# A nanobody against a RelE/ParE family toxin

A phenylalanine sat amid leucines and charged side chains on a mostly helical face of the target, a type II toxin-antitoxin system RelE/ParE family toxin from Desulfovibrionales.

The target sequence, possibly one domain of the protein: MAGDDAAWAVGFTRRAEEDLRGIFAFLSENDGPDIAEAILEKFVRARDSLKELPDRGRIPPELQRVNILSYREIQVAPYRVIYQVNKAAREVYIHVVADGRRNFTELLRERLLMPPVSG

The starting nanobody: QVQLVESGGGLVQAGGSLRLSCAASGSIGSWSVMGWYRQAPGKQRELVATIDSDGITSYADSVKGRFTISRDNAKNTVYLQMNSLKPEDTAVYYCRHYVLSSRGLSGYWGQGTQVTVSS

This is the structural model for those sequences.
Amino acid sequence: MAGDDAAWAVGFTRRAEEDLRGIFAFLSENDGPDIAEAILEKFVRARDSLKELPDRGRIPPELQRVNILSYREIQVAPYRVIYQVNKAAREVYIHVVADGRRNFTELLRERLLMPPVSG
Amino acid sequence: QVQLVESGGGLVQAGGSLRLSCAASGSIGSWSVMGWYRQAPGKQRELVATIDSDGITSYADSVKGRFTISRDNAKNTVYLQMNSLKPEDTAVYYCRHYVLSSRGLSGYWGQGTQVTVSS
Repeated sequence: MAGDDAAWAVGFTRRAEEDLRGIFAFLSENDGPDIAEAILEKFVRARDSLKELPDRGRIPPELQRVNILSYREIQVAPYRVIYQVNKAAREVYIHVVADGRRNFTELLRERLLMPPVSG
Repeated sequence: QVQLVESGGGLVQAGGSLRLSCAASGSIGSWSVMGWYRQAPGKQRELVATIDSDGITSYADSVKGRFTISRDNAKNTVYLQMNSLKPEDTAVYYCRHYVLSSRGLSGYWGQGTQVTVSS
């Protein structure tokens, strides 16, 4: 009998991985290792929360205004974490991690809504 | 899962040196941050030093110039060279390892190794 593994898998897209690396590098340089490590721990906890409560986030207002309802967000202050839930696969994918003071209308358009540019 | 094994702790007189090791086994992600924390009796755990998979290091102010963190990627091992030790360096030293993989960001702790610096 296989175990009843109903836990959600939570992953990062390639671009979201780059977001995390950049945040850690920036904080290490500008705020020191204590702050940089603390933010990594908060992201670990945020990941764990999405494994149990994938629907806990709100719809980003910037996307809701244009009737795009397929993304959700949680906050790891001062960062916003933008993700999608695939219920059929029981997967959560984190697409964007960025400082909440940025212009998210443009950021989310570029990261989530623009088609790939061919070569 | 990643398992961490610390070694190299012990009793040393003030002014002396110790070298701590933290060997990591198991799956390594595309990016990681390895580091040392310490906790003295009655105090909060504090970060000592970090090194990421690109070799970028950071140090707490209290250890700069005396401690050096380094990494042997072939052995997946991080080292903390501790010179000019002081009684206030007495603590349990813990290895911490953040790993970014296809399953997201995960953090692992070692069990700790005692460092005692006598006057």

Numbering runs sequentially along each chain, without an antibody scheme. Every structure and every verdict on binding came from prediction, and none was measured.

That phenylalanine, F24, lay with target L40 against the nanobody's CDR1. CDR2 reached target R21 and P33, the framework met P33, D34 and E37, and CDR3 stretched from the strand around F12 to the helix carrying E37 through R47. Each design was built on the best one so far, called the template.

## Design 1: position 33

The first substitution was V to L at position 33 in CDR1, where valine rested against target F24 and L40. The design scored below the template. The model could not place it reliably, so crowding by the longer leucine was only a guess.

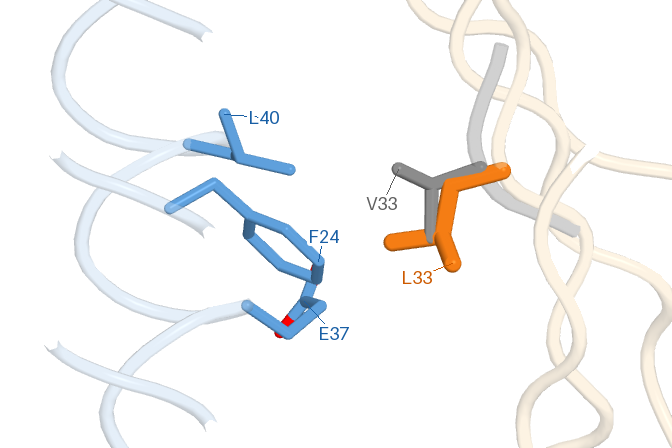
V to L at position 33, with the old side chain in gray, the new in orange, and target F24, E37 and L40 in blue. Dashes in these pictures mark polar contacts in a single prediction; some don't hold up in repeat predictions, and the text doesn't count them.

## Design 2: position 98

Y to S at position 98 replaced a CDR3 tyrosine that lay across target E37, L40, E41 and V44 and hydrogen-bonded to E41. By the model, binding became far less likely. No dependable pose emerged, but serine was presumably too small to cover that stretch of helix.

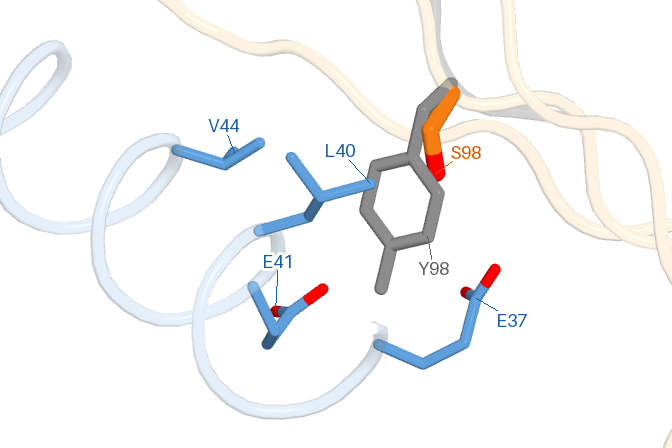
Y to S at position 98, laid onto the earlier design's pose, with target E37, L40, E41 and V44.

## Design 3: position 54

In CDR2, D to Y at position 54 changed an aspartate that formed a salt bridge with target R21. This design scored far above the template and took its place. The tyrosine leaned against R21, while target L20 gained contact with binder W31 and lost it with L100. A ring along the arginine may have offered more than a charge pair competing with water.

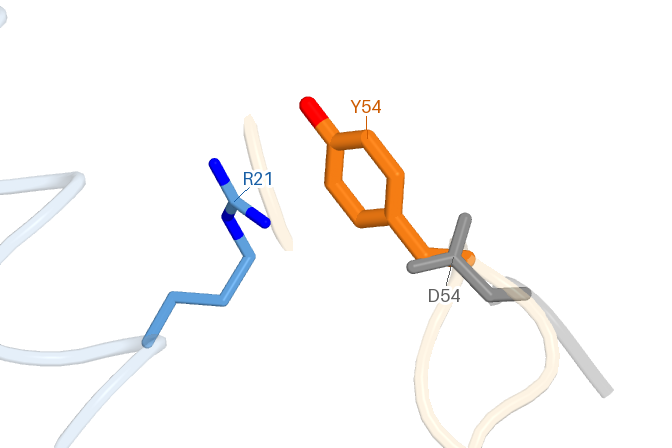
D to Y at position 54, beside target R21.

## Design 4: positions 56 and 58

Two CDR2 substitutions came together: I to V at position 56, which had no consistent target contact, and S to A at position 58, which touched target P33. The pair scored above the template and was carried forward. V56 likewise found no steady partner, whereas A58 met target S28 and P33. That suggested a closer fit at 58, though this design could not separate the two.

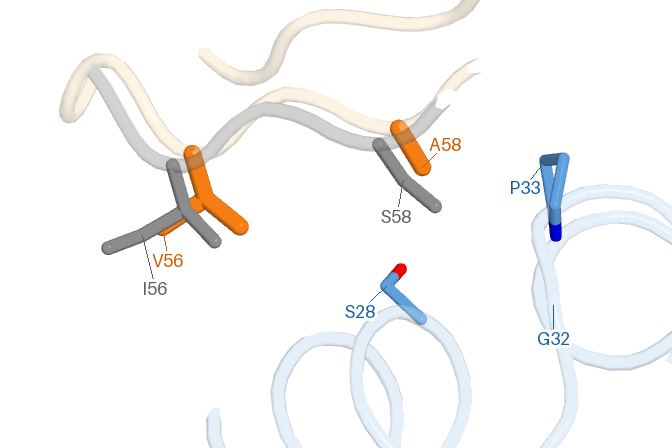
S to A at position 58 and I to V at position 56, with target S28, G32 and P33.

## Design 5: position 104

G to S at position 104 altered a CDR3 glycine whose backbone hydrogen-bonded to that of target V10. The result fell far below the template. Serine only grazed target V10 and R47, and binder S106 lost its hydrogen bond to R47. The loop probably relied on glycine's small size or backbone freedom to reach the strand.

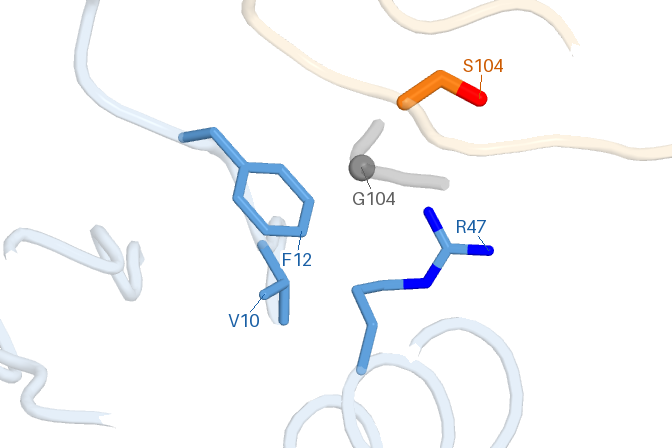
G to S at position 104, with target V10, F12 and R47.

## Design 6: position 107

Further along CDR3, G to A at position 107 replaced a glycine that brushed target V44. The model judged this design more likely to bind, and it became the template. Alanine made only faint contact with target E41 and V44, too little to explain the gain, although its methyl may have steadied the loop.

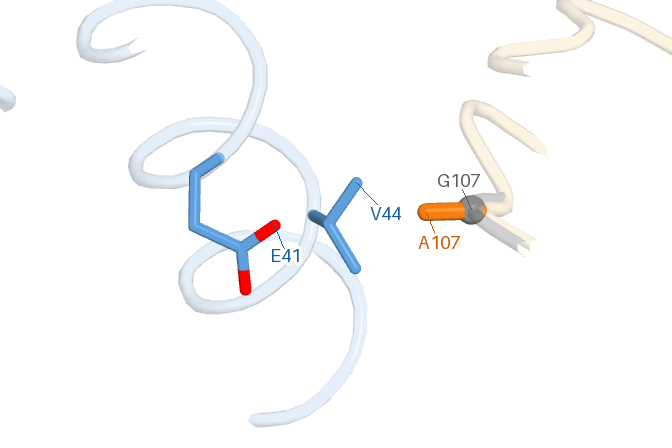
G to A at position 107, with target E41 and V44.

## Design 7: position 58

A to S at position 58 restored the starting residue where alanine met target S28 and P33. It scored below the template. Serine kept both contacts and added a hydrogen bond to the S28 backbone, which perhaps did not repay the cost of taking a hydroxyl out of water. This isolated a preference for alanine that design 4 had only suggested.

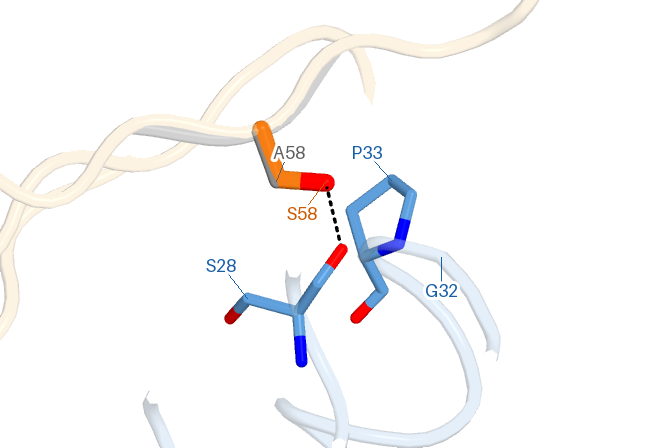
A to S at position 58, with target S28, G32 and P33.

## Design 8: position 98

Y to R at position 98 exchanged a tyrosine that now hydrogen-bonded to target E37 and E41 and covered E37, L40 and V44. The design was far less likely to bind, by the model. Arginine formed salt bridges with both glutamates and touched L40, but no longer V44. Binder V33 also lost target L40, and binder Y37 lost E37. Matching charges apparently could not replace the ring's fit.

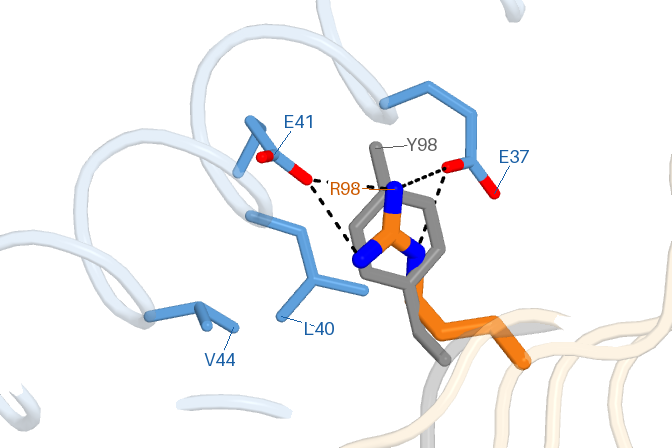
Y to R at position 98, with target E37, L40, E41 and V44.

## Design 9: position 96

At the base of CDR3, R to H at position 96 replaced the salt-bridge partner of target E41. The design scored far below the template. Histidine scarcely reached target E37, binder Y37 stopped resting against that glutamate, and the hydrogen bonds from binder G104 and S106 disappeared. The shorter side chain may have given up the bridge without supplying anything in return, unsettling the loop.

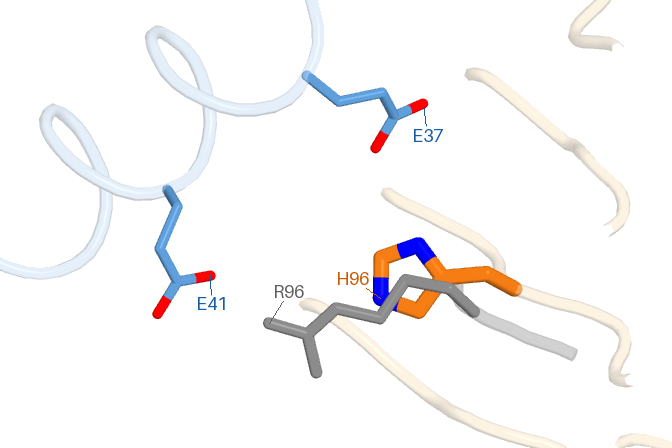
R to H at position 96, with target E37 and E41.

## Design 10: position 105

L to H at position 105 changed a CDR3 leucine nestled among target L40, F43 and V44. Predicted binding was far less likely than for the template. The pose was too uncertain to read, but a polar ring would plausibly suit these hydrophobic neighbors poorly.

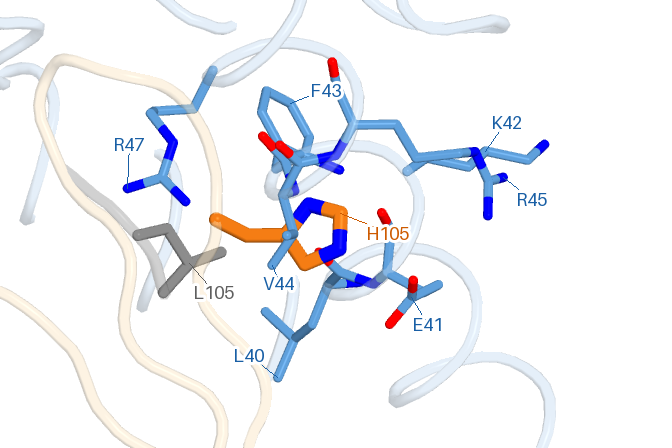
L to H at position 105, laid onto the earlier design's pose, with target residues including L40, F43 and V44.

## Design 11: position 106

S to W at position 106 replaced a CDR3 serine hydrogen-bonded to target R47. This one came in below the template. Tryptophan lay against R47 and binder L100 regained target L20, but binder G104 lost its bond to V10 and L105 lost L40. The bulky ring seemed to displace its neighbors in the loop.

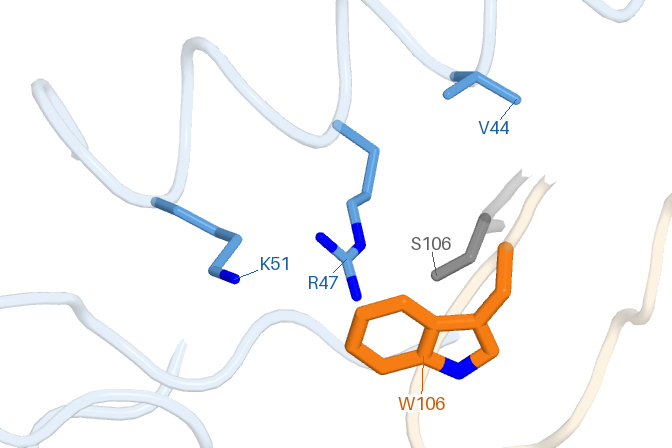
S to W at position 106, with target V44, R47 and K51.

## Design 12: position 98

Y to F at position 98 removed the hydroxyl that bonded to target E37 and E41. The model rated the design less likely to bind. The ring still covered target E37, L40 and V44, though binder V56 lost a contact it had acquired with A25, and A58 lost S28. The drop was milder than with serine or arginine, suggesting that ring and hydroxyl both contributed.

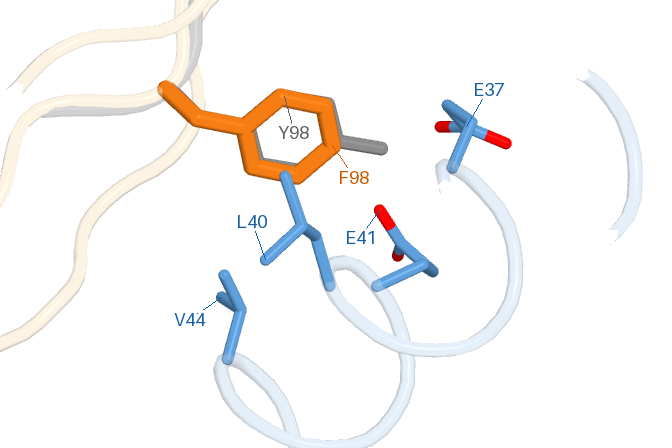
Y to F at position 98, with target E37, L40, E41 and V44.

## Design 13: positions 57 and 104

T to S at position 57, a CDR2 site without a steady target partner, accompanied G to S at position 104, whose backbone bonded to target V10. Together they scored below the template. S57 also lacked steady contact, S104 merely skimmed target V10 and R47, and binder L105 lost L40 while S106 lost its bond to R47. Design 5 made position 104 the likely cause, though the contacts did not explain the smaller drop here.

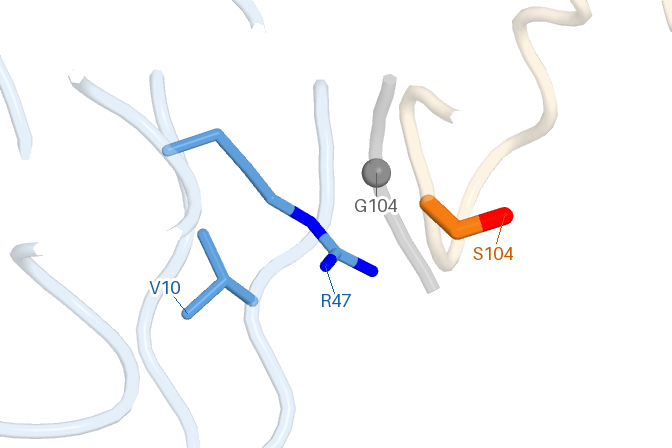
G to S at position 104, with target V10 and R47.

## Design 14: position 102

S to I at position 102 changed a CDR3 serine at the fringe of target V10 and G11. The design scored about level with the template, which was retained. Isoleucine was just as peripheral, so its added hydrophobic surface probably found little to bury against.

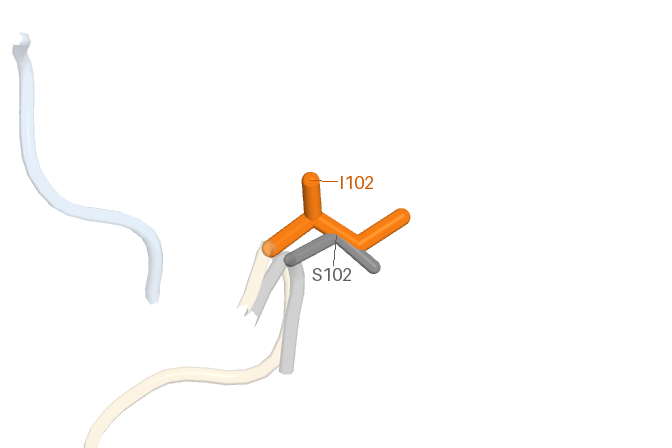
S to I at position 102, with no target residue near enough to draw.

## Design 15: positions 30 and 104

S to R at position 30 in CDR1 was paired with G to R at position 104. The serine had hydrogen-bonded to target E17, and the glycine to V10. The combination scored far below the template.

R30 formed a salt bridge with E17, and binder R103 gained a backbone bond to target F12. However, R104 only brushed target A9 and V10, binder L105 lost L40, and S106 lost its bond to R47. Removing the glycine was again the likely cause, leaving the effect of R30 unknown.

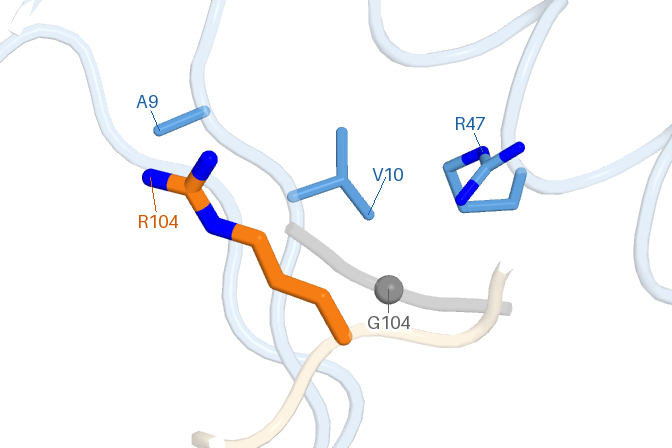
G to R at position 104, with target A9, V10 and R47.

## Design 16: position 33

V to S at position 33 returned to the valine against target F24 and L40. By the model, this design was far less likely to bind, and it had no trustworthy pose. Taken with the leucine result, this suggested a spot suited to a compact hydrophobic side chain.

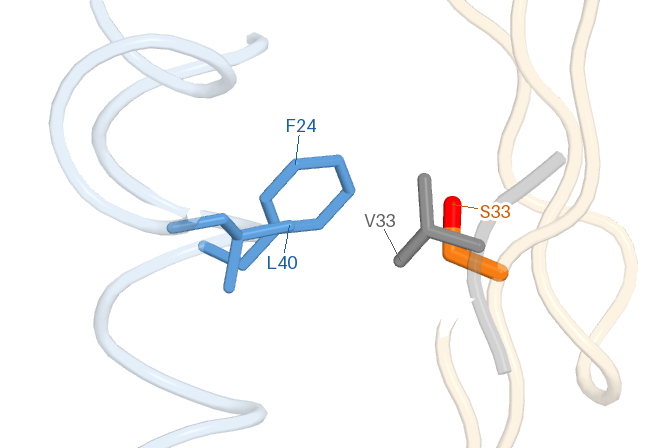
V to S at position 33, with target F24 and L40.

## Design 17: position 52

D to E at position 52 lengthened a CDR2 aspartate that lightly touched target R21 and F24. The design landed far below the template. Glutamate pressed against F24, while binder V56 and A58 lost target A25 and S28, respectively. Binder L105 traded target L40 for F12 and L20, and A107 settled against V44. Pushing a charge toward the phenylalanine may have shifted the whole interface.

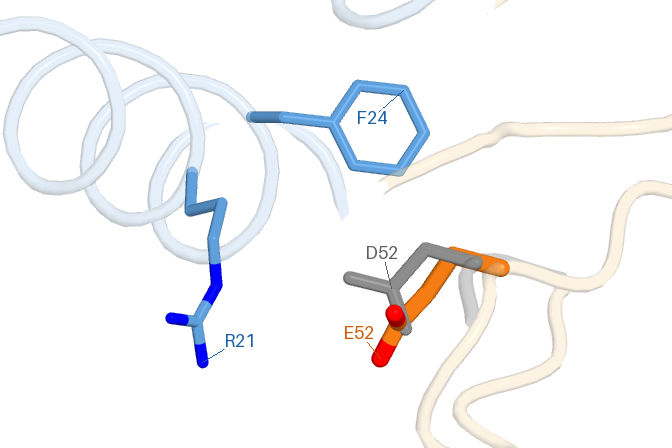
D to E at position 52, with target R21 and F24.

## Design 18: position 96

R to W at position 96 again replaced the arginine paired with target E41. Predicted binding was essentially unchanged, and the template stayed. Tryptophan rested on target E37, binder L47 gained a backbone hydrogen bond to D34, and binder T50 met P33. Meanwhile, binder Y37 lost E37 and Y98 lost its bond to E41. The new contacts apparently offset these losses, so the salt bridge seemed replaceable.

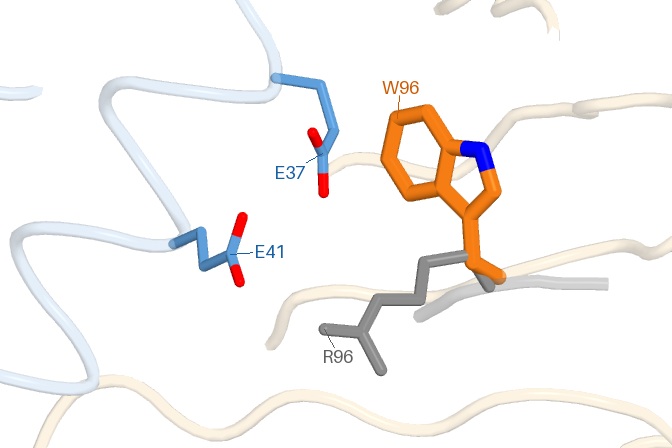
R to W at position 96, with target E37 and E41.

## Design 19: position 52

D to S at position 52 shortened and neutralized the aspartate near target R21 and F24. It scored below the template. Serine kept only a marginal contact with F24. Such sparse contacts explained little, but aspartate may have held a charge near R21 without glutamate's extra length.

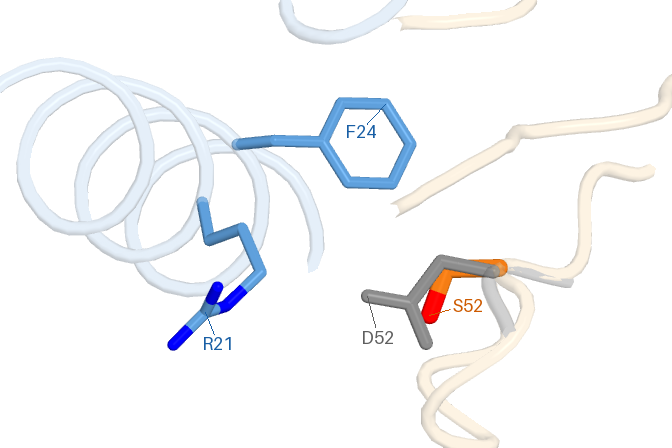
D to S at position 52, with target R21 and F24.

## The final design and what the target wants

The best overall was design 6, which scored far above the start and had a confidently predicted interface. It carried D to Y at position 54, I to V at position 56, S to A at position 58 and G to A at position 107.

Its sequence: QVQLVESGGGLVQAGGSLRLSCAASGSIGSWSVMGWYRQAPGKQRELVATIDSYGVTAYADSVKGRFTISRDNAKNTVYLQMNSLKPEDTAVYYCRHYVLSSRGLSAYWGQGTQVTVSS

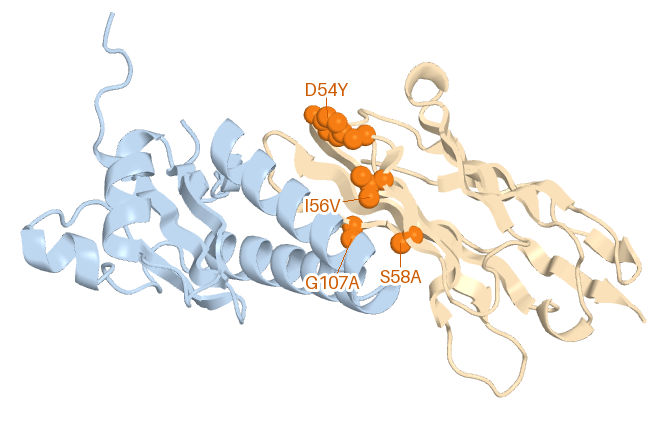
The final complex, with the target in pale blue, the binder in pale orange and the side chains that differ from the start as orange spheres.

The predictions favored a hydrophobic center, with binder V33 against target F24 and L40, and binder L105 against L40, F43 and V44. Binder W31 shared that surface but was never varied. At position 98 they favored tyrosine, whose ring covered the helix while its hydroxyl reached target E37 and E41. Arginine and tryptophan served about equally at 96, and glycine at 104 let the backbone bond to target V10.

Around this center, the model preferred tyrosine at 54 against target R21, alanine at 58 and 107, aspartate at 52, and serine at 106 beside target R47, while 102 tolerated isoleucine. It disfavored polar residues at 33 or 105, extra bulk at 33, 52 or 106, histidine at 96, and giving up either the glycine at 104 or the ring at 98, even in exchange for new salt bridges.